Designing a minibinder against an archaeal rRNA-modifying enzyme

The target is 16S rRNA aminocarboxypropyltransferase from the TACK group, or possibly one domain of it: MLGKLRLYVYCLGEDDPAKCTALKLSRFGLAIKLKHKYEIPKKAVLLNPFSEKILTVRDKEIVEKFGVVAVDCSWKKVKETFSKKFKAENRRLPLLVPANPINYGHLGMLSSLEALAATLYIVNFKKEAKKLLSLYKWGQTFLNLNRNLLKEYSRVEDQNKILQIEKEYFKI

The starting binder, our first reference, has 74 residues: MKLYILMMKSRKKPIWYFLVLDEDLRILSNPDNLPYADTGDLDEAVEQAKEIASKEYGVPKENVIKQKKQQEID

Structure prediction before any mutation:
């Protein structure tokens, strides 16, 4: 994988060819594709848009030791998918602008590749995040669109400061 | 209906790009081909961006709200 870092994608709809980012990550050996809930590492960070706990730099050790899980589902099914909390270290990513030109819908609605790369970037595995993003031309667009946000998020340990940054950029 | 704009200063050109969001934080402008104001001055760019968004989405200009902070891009 990316040195010692373990990245996982839990895939719910295996027949959907539009799930290119998860499949491409798996084909390039950058992430491990999971089909069953029991395969999810219970100590890893799991990216959950409904988590009250927000990913911060303080999660670097968990990411390094136990890895990161993205759940690959359509955003239409996201509420159903997360209606029962997964057995892992659930974290919400700080708000970011999606860059994938095929499906830009909503602030914070990232592809699996974007979500994993953002996690690595925020916990200061920036070289590894850039390697993931290099798989697509819009990967540089993601960094450009989120330049100041990613920089600010990666510098703070307190999730209350993450909330402050989000409010200053997005009036939420 | 209100719209929100996030101004993004170009590091390469004397222009400001902007991202348009609705009240539900849906992205209305294409992030891969952002609209822009043809001026390097922020106050002028905000006024141009409000006019562009108002015309494009049919929203009164006073209902197009600038987000507090801005990004850099490029």
């Amino acid at each position: 994988m990316l040195g010692k870092l373990r990245l996982y994608v839990y895939c719910l709809g295996e027949d959907d060819p539009a799930k290119c980012t998860a499949l491409k990550l798996s084909r390039f050996g950058l992430a491990i594709k999971l089909k069953h809930k029991y395969e999810i590492p219970k100590k890893a960070v799991l990216l959950n848009p409904f988590s009250e706990k927000i990913l911060t730099v303080r999660d670097k050790e968990i990411v390094e030791k136990f890895g990161v899980v993205a759940v690959d589902c359509s955003w239409k099914k996201v509420k159903e998918t997360f209606s029962k909390k997964f057995k892992a270290e659930n974290r919400r990513l700080p708000l970011l602008v999606p860059a994938n030109p095929i499906n830009y819908g909503h602030l914070g609605m990232l592809s699996s590749l974007e979500a994993l790369a953002a996690t690595l970037y925020i916990v200061n595995f920036k070289k590894e995040a850039k390697k993931l993003l290099s798989l697509y031309k819009w990967g540089q667009t993601f960094l450009n669109l989120n330049r100041n946000l990613l920089k600010e998020y990666s510098r703070v340990e307190d999730q209350n400061k993450i909330l402050q940054i989000e409010k200053e950029y997005f009036k939420i | 209906m209100k719209l929100y704009i996030l101004m993004m200063k170009s590091r390469k050109k004397p222009i400001w790009y902007f991202l348009v969001l609705d009240e539900d934080l849906r992205i209305l402008s294409n992030p891969d081909n952002l609209p822009y104001a043809d001026t390097g001055d922020l106050d002028e760019a905000v006024e141009q961006a409000k006019e562009i968004a108002s015309k494009e989405y049919g929203v009164p200009k006073e209902n197009v709200i600038k987000q507090k902070k801005q990004q850099e891009i490029d």

The site spans a target loop from Val97 to Leu107, a helical stretch from Thr141 to Glu152, and the C-terminal region around Glu168 to Lys171. All structures and effects here come from computational prediction, and real binding may differ.

What happens when binder isoleucine 65 goes to valine and glutamate 72 to histidine? Ile65 has no lasting contact, while Glu72's backbone hydrogen-bonds to target Asn148. The predicted effect is negative. His72 keeps that bond, and Val65 and binder Tyr4 meet target Lys171, so the contacts don't explain the loss.

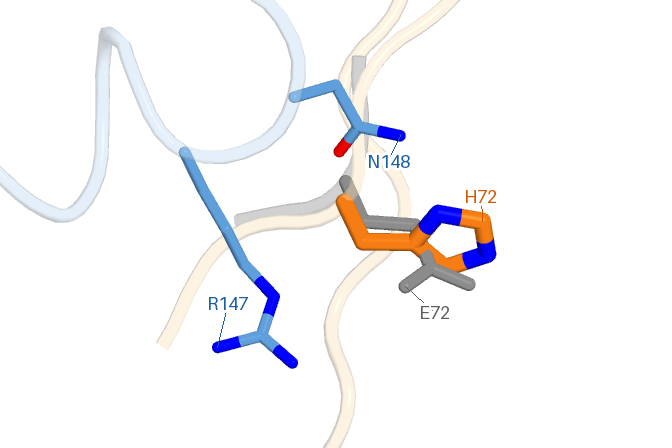
Glutamate 72 to histidine near target Arg147 and Asn148, with the old side chain gray, the new one orange and target residues blue. In every panel, a dashed line is a polar contact in that particular model; the discussion ignores those that don't recur across predictions.

How about leucine 25 to glycine with asparagine 30 to proline? These binder loop residues rest against target Leu107 and Tyr104, respectively. The mutant is predicted to bind more tightly and becomes the reference. Gly25 loses the packing but keeps a backbone hydrogen bond to Leu107, and Pro30 only grazes Tyr104. Perhaps the loop adopts its bound shape more easily.

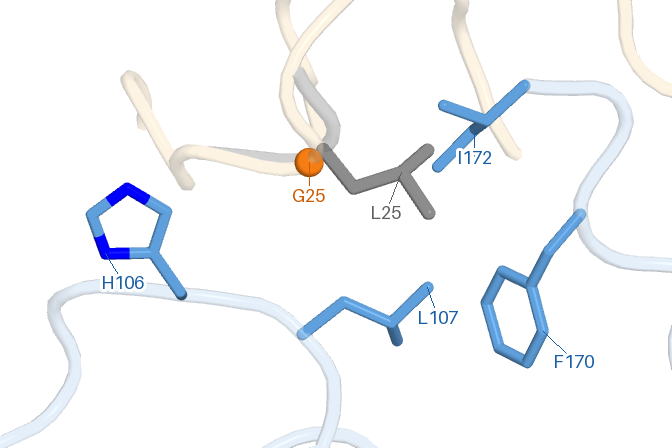
Leucine 25 to glycine, beside target His106 and Leu107.

What does lysine 69 to tyrosine do? The binder's lysine forms salt bridges with target Glu152 and Glu168. The result is a large predicted loss. Tyrosine keeps the backbone bond to Glu168 and still lies against it and Tyr169, but both bridges disappear. This acidic patch probably needs a positive partner here, and a new bridge from binder Lys68 doesn't compensate.

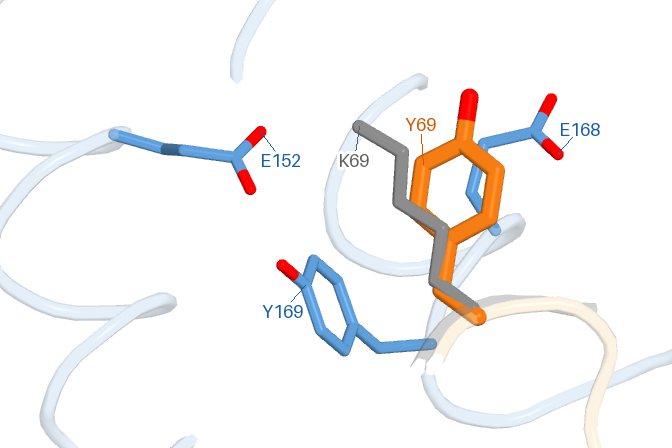
Lysine 69 to tyrosine, with target Glu152, Glu168 and Tyr169.

And methionine 8 to tyrosine? Met8, on the binder's first strand, leans on target Leu145. This mutant is expected to be a stronger binder and is carried forward. Tyr8 retains the contact and adds a hydrogen bond to Leu145's backbone, a likely benefit of a ring tipped with a hydroxyl.

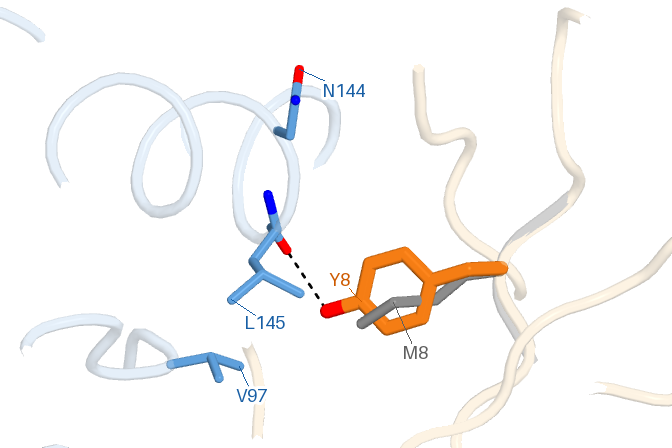
Methionine 8 to tyrosine, with target Val97, Asn144 and Leu145.

What if tyrosine 8 goes to threonine, arginine 11 to tyrosine, aspartate 24 to serine and glycine 25 to glutamate? Binder Tyr8, Asp24 and Gly25 hydrogen-bond to target Leu145, His106 and Leu107, respectively, and Arg11 sits near target Arg147. Binding is predicted to be far weaker. No reliable bound arrangement emerges, so losing Tyr8's reach is only one possible cause.

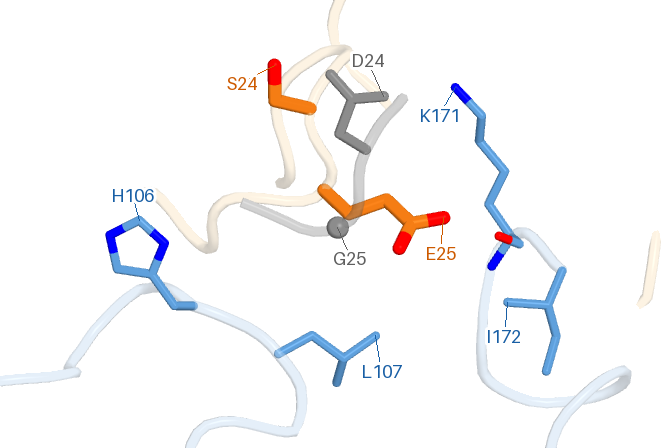
Glycine 25 to glutamate and aspartate 24 to serine, near target His106 and Leu107.

What about leucine 6 to valine, aspartate 24 to tyrosine, aspartate 32 to isoleucine and glutamine 71 to threonine? Leu6 touches target Phe170, Asp24 bonds to His106, Asp32 skims Pro101 and Thr141, and Gln71 hydrogen-bonds to the target backbone at Leu145, Asn148 and Leu149. The predicted effect is strongly negative. The binder cannot be placed with confidence, and no single mutation can be blamed.

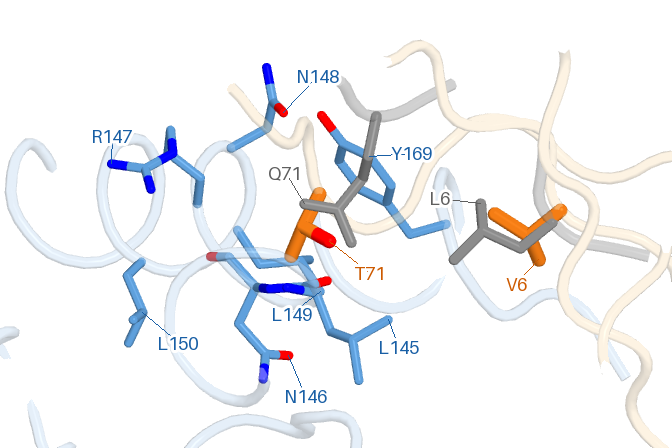
Glutamine 71 to threonine and leucine 6 to valine, overlaid on the earlier design's pose near target Leu145, Asn148 and Tyr169.

How does the binder take arginine 11 to lysine, glutamate 47 to lysine, lysine 68 to proline and glutamine 71 to leucine? Arg11 neighbors target Arg147, Glu47 has no steady partner, Lys68 touches target Glu168, and Gln71 makes the bonds just described. Predicted binding is about the same, so the reference stays. Leu71 loses those bonds but nestles against target Asn148, Leu149 and Tyr169, while binder Lys69 loses its Glu152 bridge. Less repulsion from Arg147, or Pro68's added contact with target Lys171, may offset these losses.

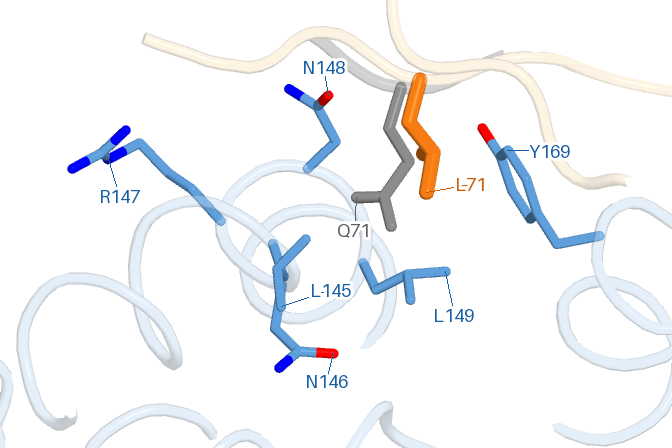
Glutamine 71 to leucine, among target Asn148, Leu149 and Tyr169.

What follows from leucine 19 to threonine, glycine 25 to threonine, proline 31 to valine and isoleucine 73 to leucine? The originals contact target Val97, Leu107, Tyr104 and Asn144, in that order. The mutant is predicted to bind more weakly. Thr25 and Val31 add contacts, but Thr19 leaves Val97 and binder Leu6 leaves target Phe170. Those hydrophobic losses may outweigh the additions.

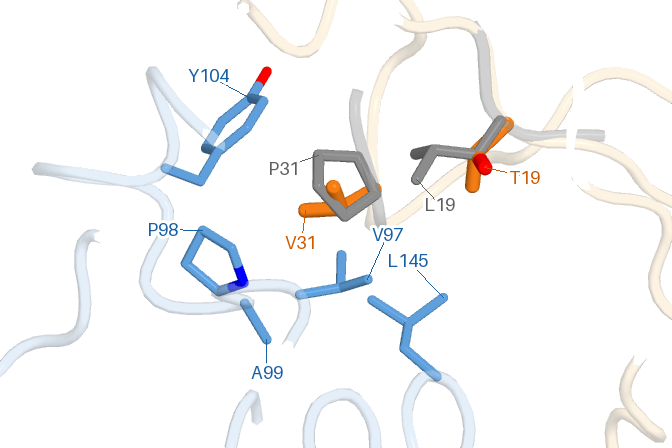
Proline 31 to valine and leucine 19 to threonine, with target Val97, Tyr104 and Leu145.

What does glutamine 67 to serine do? Binder Gln67 lies along target Tyr169, Phe170 and Lys171, hydrogen-bonding to the last one's backbone. The predicted effect is neutral, and the mutation isn't kept. Serine touches less but bonds to Tyr169's backbone instead, apparently an even trade.

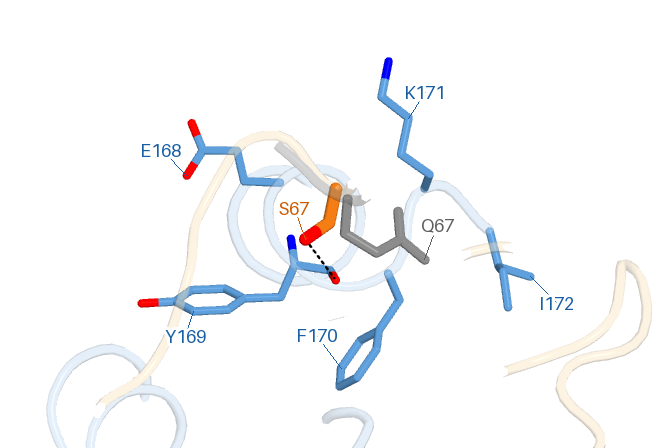
Glutamine 67 to serine, beside target Tyr169, Phe170 and Lys171.

And tyrosine 4 to phenylalanine, glutamate 23 to leucine, serine 29 to lysine and aspartate 32 to asparagine? Binder Tyr4 rests on target Lys171 and Ile172, while the others merely brush the target. Expected binding hardly moves, and the reference stands. Phe4 keeps both contacts, suggesting the hydroxyl is dispensable, and the rest remain peripheral.

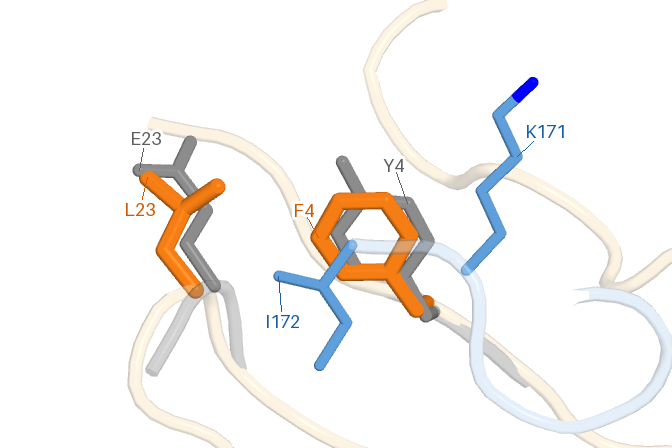
Tyrosine 4 to phenylalanine and glutamate 23 to leucine, near target Lys171 and Ile172.

What comes of leucine 21 to tryptophan, aspartate 24 to asparagine, alanine 53 to valine and glutamine 67 to serine? Leu21, on the binder's second strand, scarcely reaches target Phe170. Asp24 bonds to target His106, Ala53 has no steady contact, and Gln67 lines target Tyr169 to Lys171. This is a predicted gain, and all four enter the reference. Trp21 presses against target Leu107 and Phe170, Asn24 loses the His106 bond, Val53 stays off the interface, and Ser67 bonds to Tyr169. Since serine alone is neutral, the large ring spanning two hydrophobic residues is the likeliest cause, though it is never tested separately.

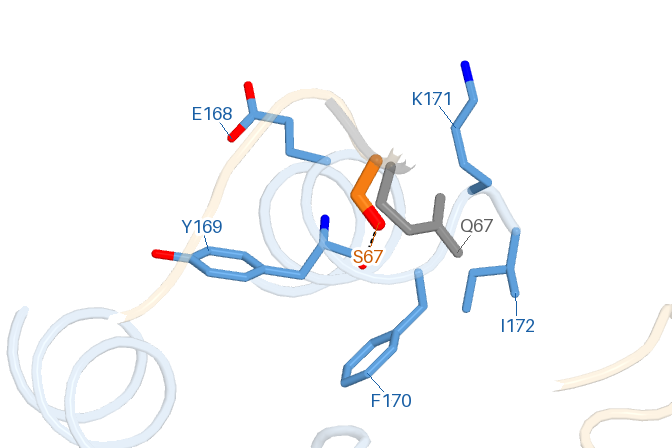
Glutamine 67 to serine, with target Glu168 through Ile172.

What if glycine 25 goes to glutamine? Binder Gly25 shares a backbone hydrogen bond with target Leu107. Predicted affinity is essentially unchanged, so glycine stays. Glutamine keeps the bond and adds packing against Leu107, which suggests that glycine isn't essential and that extra contact here buys little.

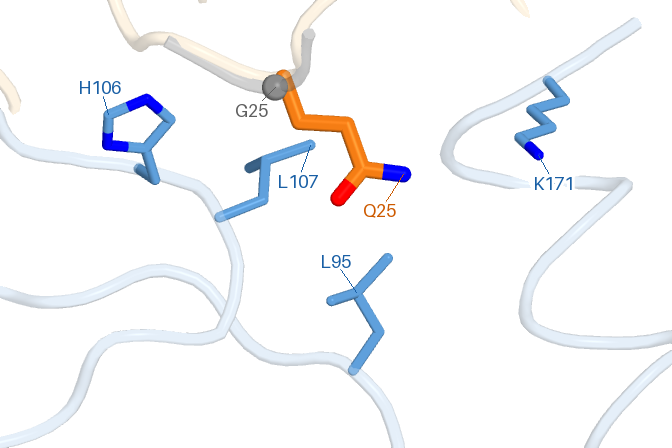
Glycine 25 to glutamine, near target His106 and Leu107.

How about returning proline 30 to asparagine? Binder Pro30 only grazes target Tyr104. No real change in binding is predicted, and proline remains. Asn30 is equally marginal, hinting that glycine 25 drove the earlier paired gain, although the surrounding sequence has since changed.

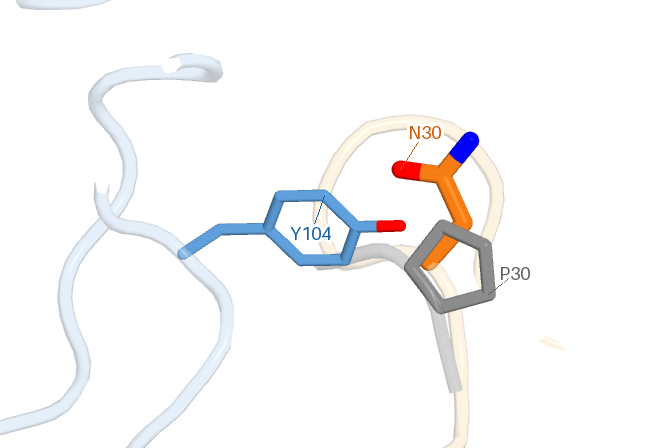
Proline 30 to asparagine, beside target Tyr104.

What about proline 30 to lysine with serine 67 to alanine? Pro30 skims target Tyr104, and Ser67 hydrogen-bonds to target Tyr169. The predicted effect is neutral, leaving the reference in place. Lys30 settles against Tyr104, while Ala67 touches Tyr169 without the bond. Either both changes matter little or they cancel.

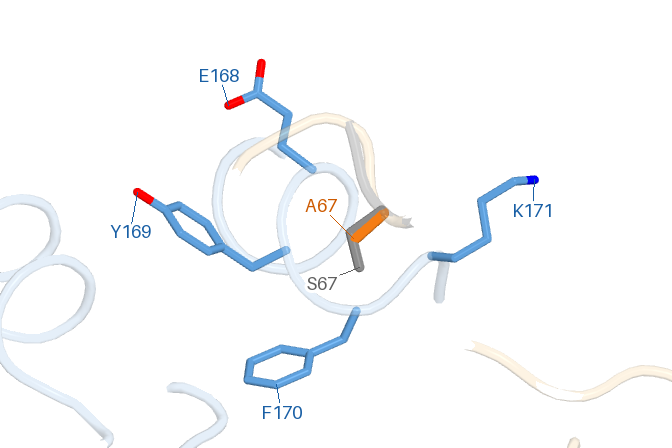
Serine 67 to alanine, near target Tyr169 and Phe170.

What happens on reverting tyrosine 8 to methionine, asparagine 24 to aspartate, glycine 25 to leucine and serine 67 to glutamine? Tyr8, Gly25 and Ser67 bond to the target backbone at Leu145, Leu107 and Tyr169, and Asn24 brushes His106. The mutant is expected to be a weaker binder. Asp24, Leu25 and Gln67 regain earlier contacts, but Met8 cannot supply tyrosine's hydrogen bond. That loss probably contributes, and Leu25 may too.

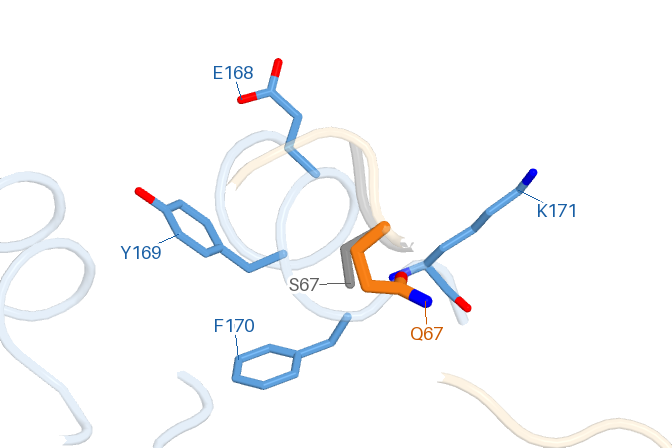
Serine 67 to glutamine, with target Tyr169, Phe170 and Lys171.

What does isoleucine 73 to threonine do? Ile73, on the binder's last strand, sits against target Asn144. Predicted binding holds level, and isoleucine stays. Threonine replaces the packing with a hydrogen bond to Asn144's backbone, so either kind of contact seems adequate.

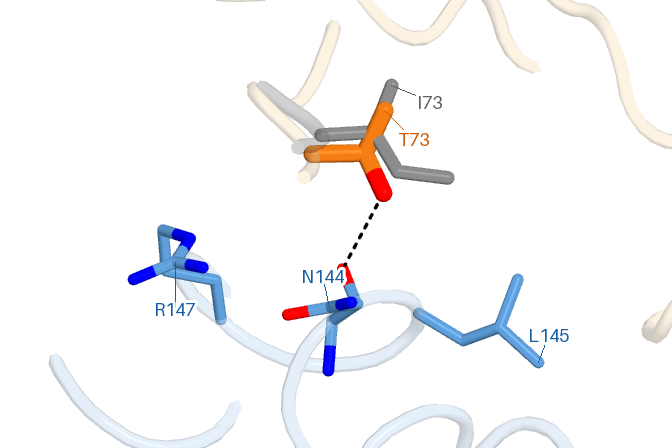
Isoleucine 73 to threonine, beside target Asn144, Leu145 and Arg147.

And serine 67 to tyrosine with lysine 68 to histidine? These binder residues touch and hydrogen-bond to target Tyr169 and Glu168, respectively. The outcome is a predicted loss. Tyr67 spreads across Tyr169 to Lys171 without a hydrogen bond, and His68 keeps only its backbone bond. Alanine also lacks the bond at 67 and is tolerated, so tyrosine's bulk or reduced contact at 68 seems a likelier cause.

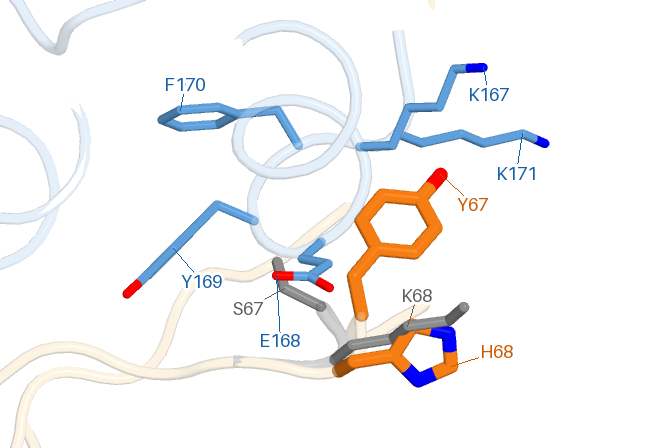
Serine 67 to tyrosine and lysine 68 to histidine, along target Lys167 through Lys171.

The best design carries Tyr8, Trp21, Asn24, Gly25, Pro30, Val53 and Ser67. It has a confidently modelled interface and is predicted to bind far more tightly than the start: MKLYILMYKSRKKPIWYFLVWDENGRILSPPDNLPYADTGDLDEAVEQAKEIVSKEYGVPKENVIKSKKQQEID

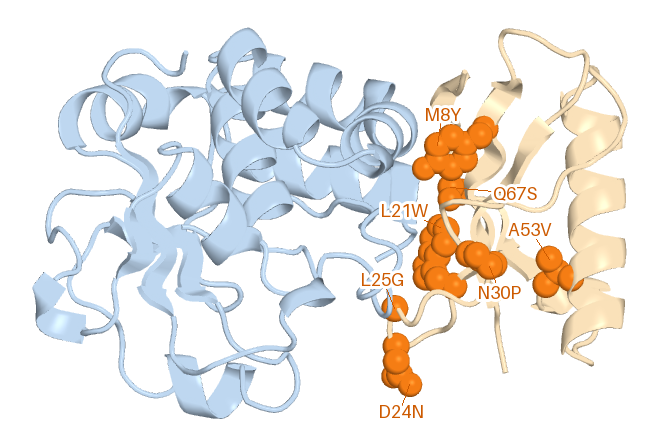
The final complex, with the target pale blue, the binder pale orange and side chains that differ from the start as orange spheres.

The predictions favor a binder that covers this target's hydrophobic residues while hydrogen-bonding to its exposed backbone. The clearest preferences are tyrosine at binder position 8, doing both at target Leu145, and positively charged lysine at 69, facing target Glu168 and Glu152. Combined mutations suggest a large aromatic at 21 for target Leu107 and Phe170, and a hydrophobic residue at 19 for target Val97. Binder Gly25 and the never-mutated Ile27 hold the target loop through backbone bonds, while Gln71 fits against the helical stretch, where leucine may also serve.

Binder positions 30 and 73 look tolerant, as does 67 with serine, glutamine or alanine. The predictions argue against trading Lys69's charge for a neutral ring, placing rings at both 67 and 68, and, less certainly, shortening the side chains at 8, 19 or 71 to threonine.